# A nanobody against the helical face of ribosomal protein L17

The nanobody in this study covered a mostly helical surface of bacterial 50S ribosomal protein L17, where a small hydrophobic patch lay among charged and polar side chains. Every structure and binding outcome here is a computational prediction, and none comes from an assay.

Target: MRHQKKRRIMLPKGRREALIRGLAQSLVLHEQIKTTEARAKVLKGFVDKLINHAKKEDKVSAIRSVNEHLYDKNAAKKLIEVIATRYTDKTSGYTKTIKAGCRAGDSAPMVIVKLT

Starting nanobody: QVQLVESGGGSVQPGGSLRLSCVVSGYTDGIAEYGWFRQVPGKGLEWVSGIFSFVDITYYADSVKGRFTISQDNAKNTVYLQMNSLKPEDTAMYYCAAKGYGRGRGREFDYWGKGTQVTVSS

A model of the two together, with the target as the first chain:
């Protein structure tokens, strides 16, 4: 059985935390983004948790959970009103990743992350 | 910073109505949630009602359900509390409060107004 270490969505305060939240908001708003493979792995876990928060039956609890993790009201609104209703038949795997070459300079592996 | 200024308080007879207003200024795009709180002299703060800024979802303390209605007008940056069927027990200083997005320093509500007095008496 393959061992997988699940990354926590909570990142150290500061720049890394803001980066992942920004990527998640862009993904919610545009439904696809291009980023490094390393960031995409963290992003996928964060987005799965975020969408599951938005899907909670108690609306006040769902909205408060989303508001703990986002800072763009348009992204929060789309997540609650549109995206949360889209995935009623599953509890994970809300994104897919497509290889997108390497970044110039440091050759970091790049991917496109899309909502499914 | 965000500033909140309440108005609309006053004296009213039992069974009467008042509408409180809370004018919000500053960086309002960062506000996720508004609330009304009240305080009777010598007692602690009591939460009354809340509203989320982006979806107009409202919620209420049991003591005011069916009598009070919170609402907002984002074009005017104003939050309202319509108070109907007022009782002497509703007499208090009423405060408007606001809460930002994110996992800030663990605070529930970050910004507070100075309050407006509501007095319900014969």
């Amino acid at each position: 059985m393959r061992h997988q270490k699940k990354r926590r969505i909570m990142l150290p305060k500061g720049r890394r935390e803001a980066l992942i939240r920004g990527l998640a908001q862009s993904l919610v708003l545009h439904e696809q983004i291009k980023t490094t493979e390393a960031r995409a792995k963290v992003l996928k876990g964060f987005v799965d948790k975020l969408i599951n928060h938005a899907k909670k039956e108690d609306k006040v609890s769902a909205i408060r959970s989303v508001n703990e993790h986002l800072y763009d009201k348009n992204a929060a609104k789309k997540l609650i009103e549109v995206i949360a209703t889209r995935y009623t038949d599953k509890t994970s795997g809300y994104t897919k990743t497509i290889k997108a070459g390497c970044r110039a300079g440091d050759s970091a592996p790049m991917v496109i992350v899309k909502l499914t | 910073q965000v500033q909140l200024v309440e108005s609309g308080g006053g004296s009213v007879q039992p069974g009467g109505s008042l509408r409180l207003s809370c004018v919000v200024s500053g960086y309002t795009d960062g506000i996720a949630e508004y609330g009304w709180f009240r305080q009777v002299p010598g007692k602690g703060l009591e939460w009354v009602s809340g509203i989320f800024s982006f979806v107009d979802i409202t919620y209420y303390a049991d003591s005011v359900k069916g009598r009070f209605t919170i609402s907002q007008d984002n074009a005017k940056n104003t939050v309202y509390l319509q108070m109907n069927s007022l009782k002497p027990e509703d007499t208090a200083m009423y405060y408007c409060a606001a809460k930002g997005y994110g996992r800030g320093r663990g605070r529930e509500f970050d910004y507070w107004g100075k309050g407006t007095q509501v007095t319900v008496s014969s």

Numbering runs sequentially along each chain and follows no antibody scheme. Initially, the binder's CDR2 residues F52, F54, I57 and Y59 covered the area around target V60 and I63. In CDR1, D29 and E33 formed salt bridges with target K73 and R64, while Y101 and G102 of CDR3 met target N67.

A script chose the changes, all in the binder. Each variant was built from and compared with the reference, the best design up to that point.

## F52->V and R105->D

This pair was predicted to be a large loss for binding, with no reliable pose. In CDR2, F52 had rested against target V60, I63 and R64, a span valine may be too short to cover. R105, in CDR3, had no lasting contact.

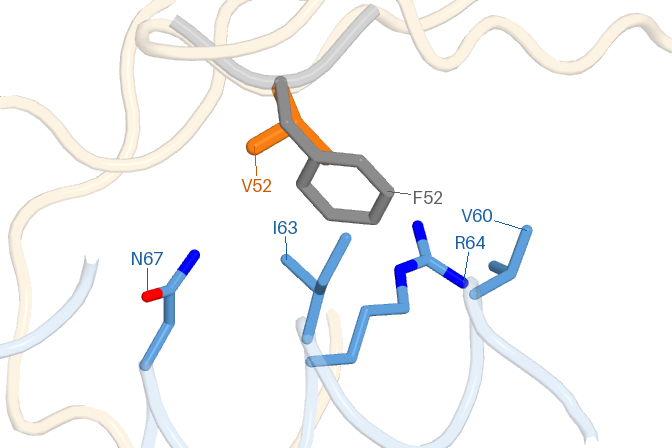
F52->V near target V60, I63 and R64, with the old side chain gray, the new one orange and target residues blue. Throughout, dashed lines are the polar contacts of just the one model drawn; the text counts only contacts that most of the models share.

## E33->K and Y59->E

With these changes, the modelled complex weakened sharply and its pose became uncertain. Both original residues had held target R64, E33 by a salt bridge and Y59 by packing and a hydrogen bond. Lysine would repel that arginine, and glutamate lacks tyrosine's ring.

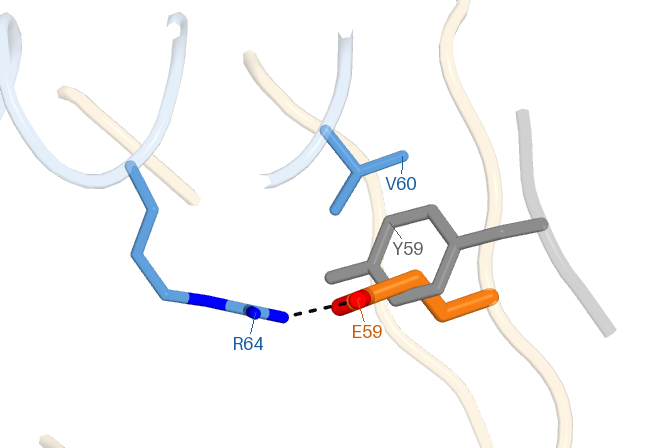
Y59->E beside target V60 and R64.

## D29->T and F54->K

The variant was predicted to associate far less readily than the reference and found no convincing placement. Threonine removed the charge that paired with target K73. Lysine replaced a ring lying across target I63, N67, A76 and K77, probably a poor trade on an already basic surface.

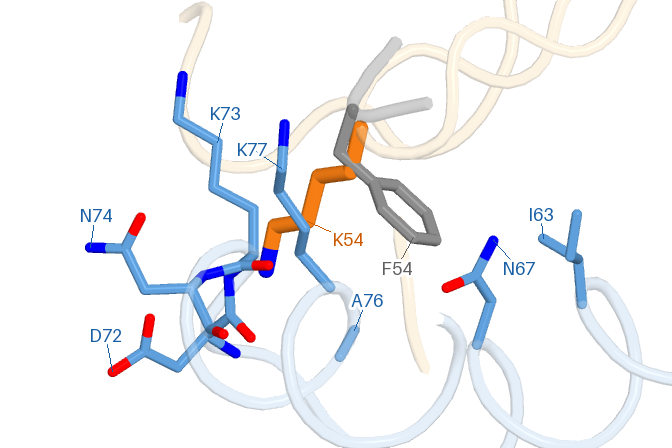
F54->K overlaid on the reference pose, near target I63, N67, A76 and K77.

## E33->F and Y59->Q

For predicted binding, this combination was very harmful, leaving the pose unresolved. Target R64 again lost both its acidic and its aromatic partner. No repelling charge was added this time, which suggests that losing those contacts was damaging enough.

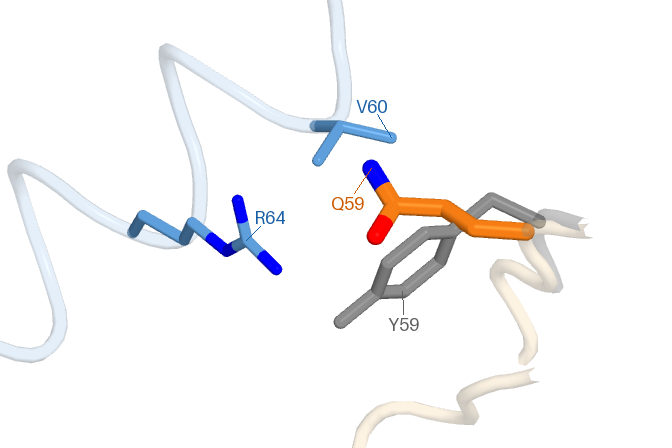
Y59->Q overlaid on the reference pose, near target V60 and R64.

## F52->L and Y101->N

Together these were a large computed loss, with no dependable binding mode. Leucine kept position 52 hydrophobic but lacked the flat ring. Asparagine offered much less surface than Y101, which had touched target N67, Y71 and K73. Either could have been responsible.

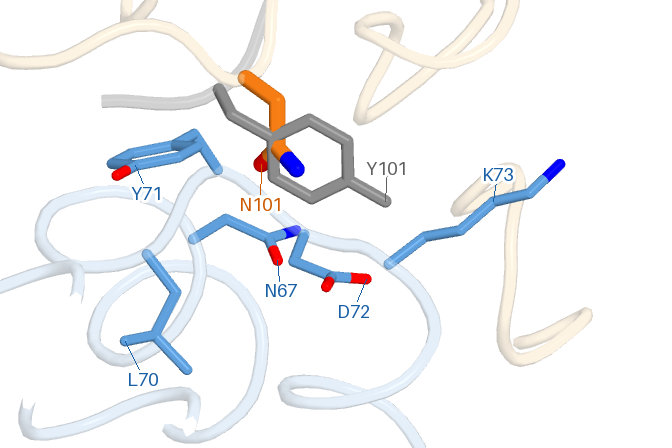
Y101->N overlaid on the reference pose, near target N67, Y71 and K73.

## E33->K and R103->Y

Owing to this pair, the predicted complex weakened greatly and lacked a clear pose. R103, in CDR3, had only grazed target E68, so reversing the charge of E33 opposite target R64 seemed the likelier cause.

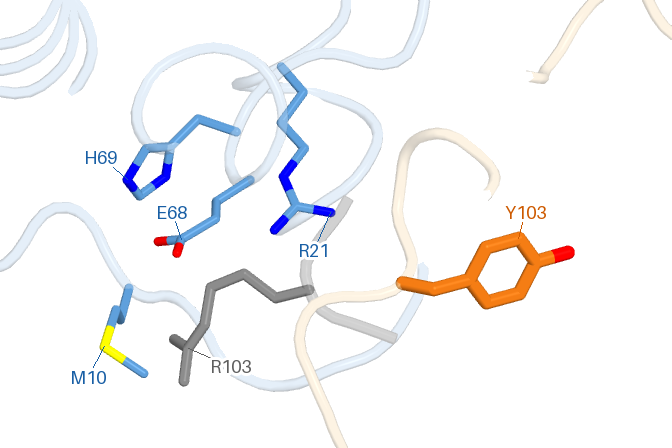
R103->Y overlaid on the reference pose, near target R21, E68 and H69.

## F52->V and G102->E

This variant was expected to associate much less readily, and it could not be placed reliably. Besides shrinking F52 over the hydrophobic patch, it put a charge on G102, whose backbone had hydrogen-bonded to that of target N67.

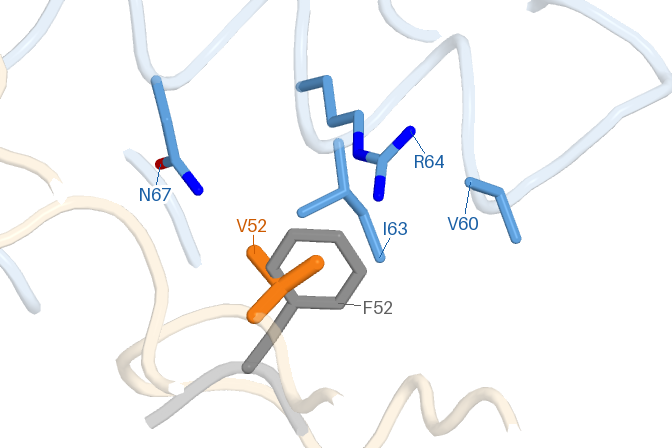
F52->V beside target V60, I63, R64 and N67.

## Y101->R and R103->L

For predicted binding, these changes were inconsequential, and the reference stayed. R101 kept tyrosine's contacts with target N67, Y71 and K73, adding L70 and a hydrogen bond to N67. Its long side chain apparently stood in for the ring. L103 only brushed target R21 and E68.

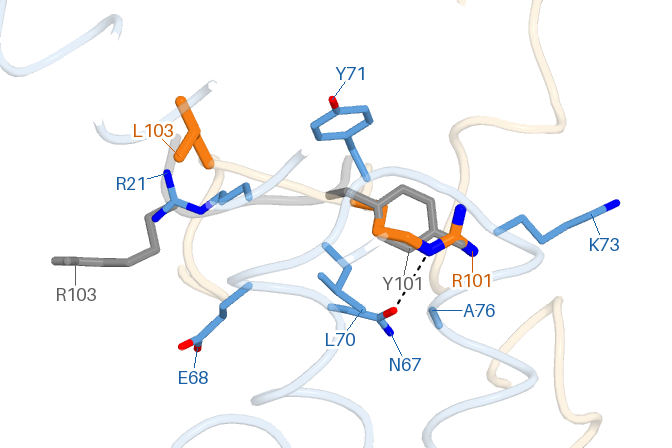
Y101->R and R103->L among target R21, N67, E68, L70, Y71 and K73.

## F52->W and R103->Y

The pair was a large loss in the model, which gave no trustworthy pose. Tryptophan kept position 52 aromatic but may have been too bulky against target V60, I63 and R64. R103 had little contact to lose.

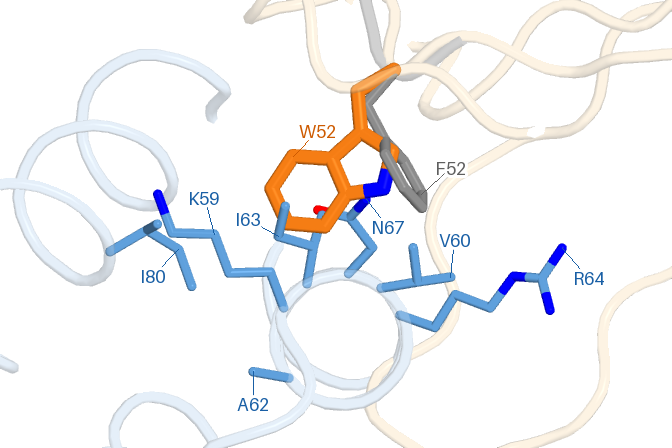
F52->W overlaid on the reference pose, near target V60, I63 and R64.

## V55->I and R105->N

With these changes, the predicted complex strengthened, and the variant became the reference. In CDR2, V55 had skimmed target I63, K77 and E81, whereas the longer isoleucine settled against E81. N105 lightly touched target E68, where arginine had no steady partner. Better packing or less positive charge could each have helped.

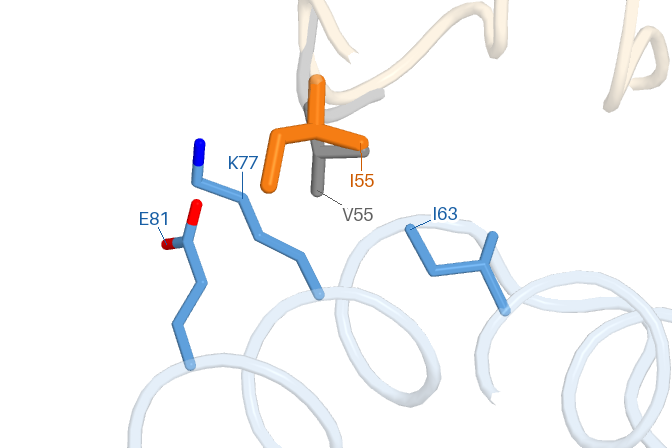
V55->I beside target I63, K77 and E81.

## F52->W and R103->L

This variant was predicted to associate far less readily than the new reference, without a settled pose. R103 had only grazed target N67 and E68, and leucine there had appeared in a neutral variant. That pointed to tryptophan fitting poorly on the hydrophobic patch.

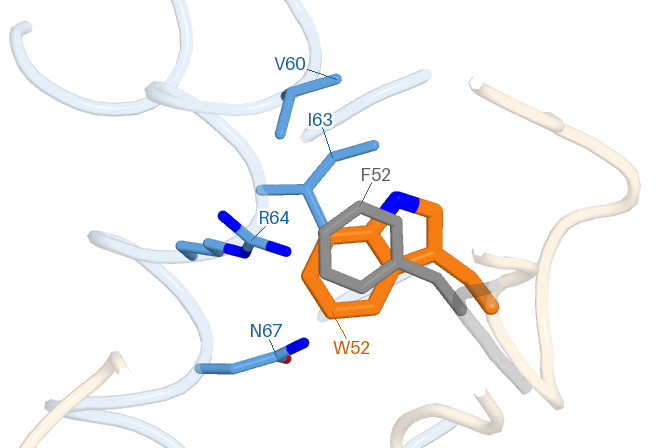
F52->W beside target V60, I63, R64 and N67.

## Y101->R and R103->N

For modelled binding, this pair was harmful. R101 kept target Y71 and K73 but lost tyrosine's contacts with N67 and L70, and N103 had no steady partner. Binder G102 lost a backbone hydrogen bond to target L70, although F54 and I55 gained some packing. Arginine's fit at 101 seemed to depend on the surrounding loop.

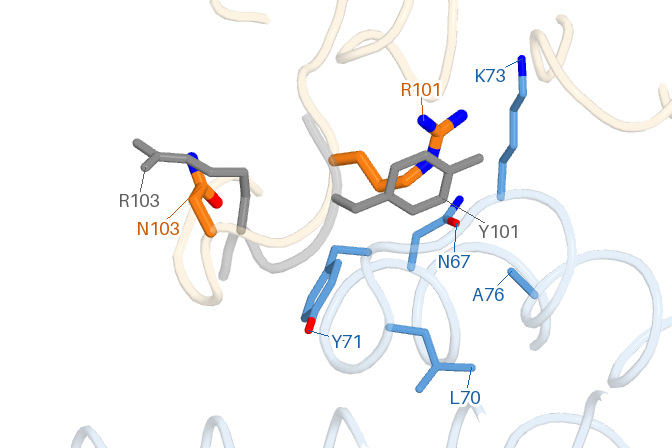
Y101->R and R103->N near target N67, L70, Y71 and K73.

## F52->G and G104->A

These were a large predicted loss, with no credible pose. Glycine removed the whole side chain that covered target V60, I63 and R64. G104, in CDR3, had scarcely reached target E68, though alanine could have restricted the loop.

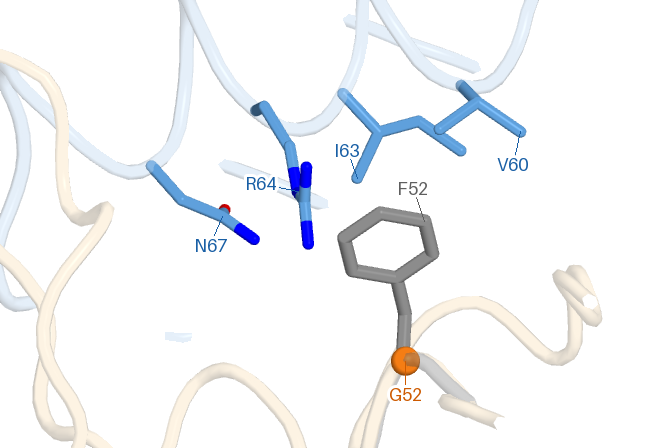
F52->G overlaid on the reference pose, near target V60, I63 and R64.

## Y101->F and F109->Y

Owing to these CDR3 changes, the modelled complex strengthened, and both were carried forward. F101 retained tyrosine's packing against target N67, L70, Y71 and K73, so the hydroxyl appeared dispensable. Y109 made slight contact with target R64, which F109 had not held. Binder F54 and I55 also gained target N67 and I80, respectively. Neither change could be credited alone.

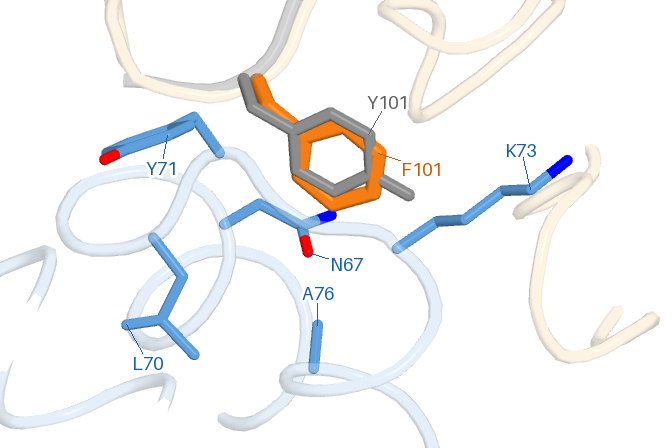
Y101->F beside target N67, L70, Y71 and K73.

## F52->D and F54->W

The variant was computed to associate far less readily, and its placement was uncertain. Aspartate put a charge against target V60 and I63, where burial would be costly. Tryptophan enlarged a ring already fitted among target I63, N67, A76, K77 and I80.

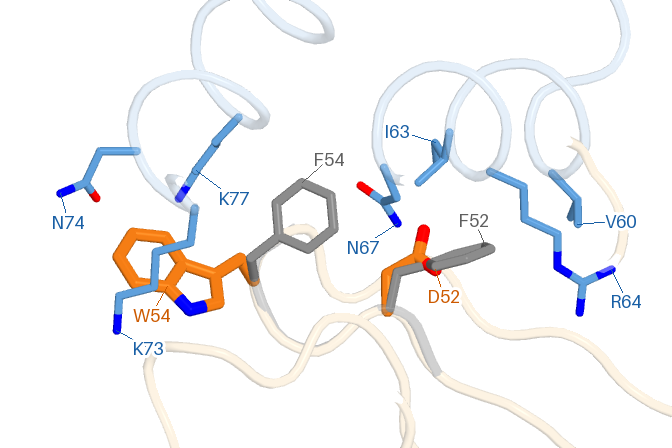
F52->D and F54->W overlaid on the reference pose, near target V60, I63, N67 and K77.

## G102->M and G106->N

For predicted binding, this CDR3 pair was beneficial, and it became the reference. M102 kept glycine's backbone hydrogen bond to target N67 and gave up the one to L70, while packing against R21, L70 and Y71. That added hydrophobic contact plausibly explained the gain, since position 106 had no lasting contact before or after.

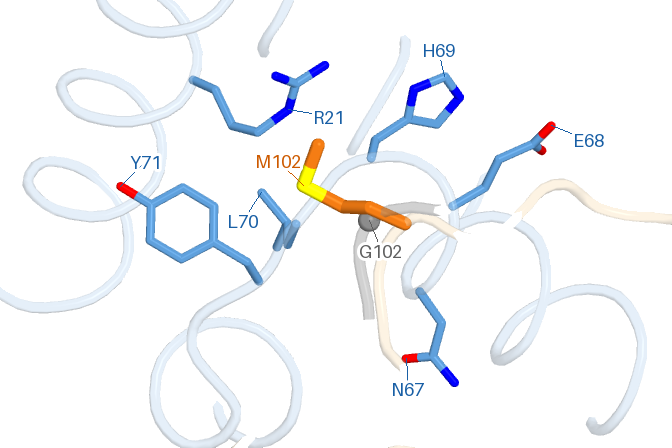
G102->M among target R21, N67, L70 and Y71.

## K99->R and F101->H

These changes were a large loss for computed binding. In CDR3, K99 had no steady contact, but arginine brought its positive charge close to target R64. H101 hydrogen-bonded to target N67 and the L70 backbone, yet retained packing only against Y71. Binder A32 lost target N67, while I55 gained I63. Repulsion and lost packing probably outweighed the new contacts.

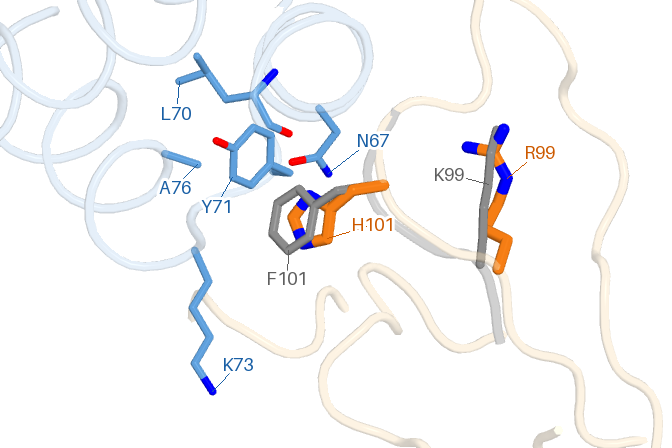
F101->H and K99->R, with target N67, L70, Y71 and K73.

## F52->N and Y109->W

With this pair, the predicted complex weakened severely and had no reliable pose. Small, polar asparagine was probably a poor cover for target V60 and I63. Y109 had only brushed target R64, and the effect of enlarging it could not be separated out.

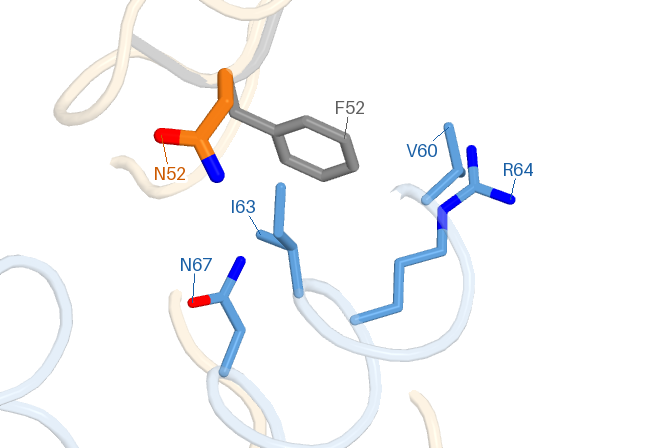
F52->N overlaid on the reference pose, near target V60, I63 and R64.

## What the target wants from a binder

The best design carried V55->I, Y101->F, G102->M, R105->N, G106->N and F109->Y. It was predicted to bind far better than the starting nanobody, with a confidently modelled interface.

Final nanobody: QVQLVESGGGSVQPGGSLRLSCVVSGYTDGIAEYGWFRQVPGKGLEWVSGIFSFIDITYYADSVKGRFTISQDNAKNTVYLQMNSLKPEDTAMYYCAAKGFMRGNNREYDYWGKGTQVTVSS

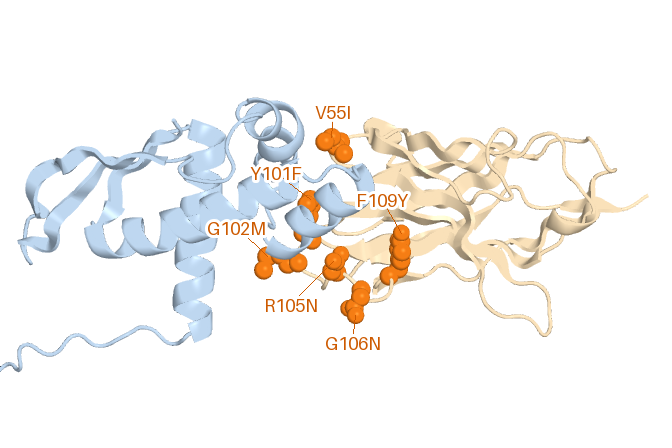
The final complex, with the target pale blue, the binder pale orange and the changed side chains as orange spheres.

The predictions favored an aromatic core in CDR2, with F52 over target V60, I63 and R64, and F54 reaching from I63 toward K77 and I80. Every variant that replaced F52 fared far worse, though each carried a second change. Binder I55 and I57 extended this hydrophobic surface.

Around the core, the models favored keeping acidic D29 opposite target K73, and both E33 and the hydrogen-bonding ring of Y59 against target R64. In CDR3, they favored nonpolar F101 and M102 against target L70 and Y71, with the backbone hydrogen bond to N67 preserved. Small, polar N105 ended up with a backbone-mediated hydrogen bond to target E68.

The predictions argued against resizing or adding polarity to the CDR2 phenylalanines, placing positive charge near target R64, and trading broad packing at binder position 101 for hydrogen bonds.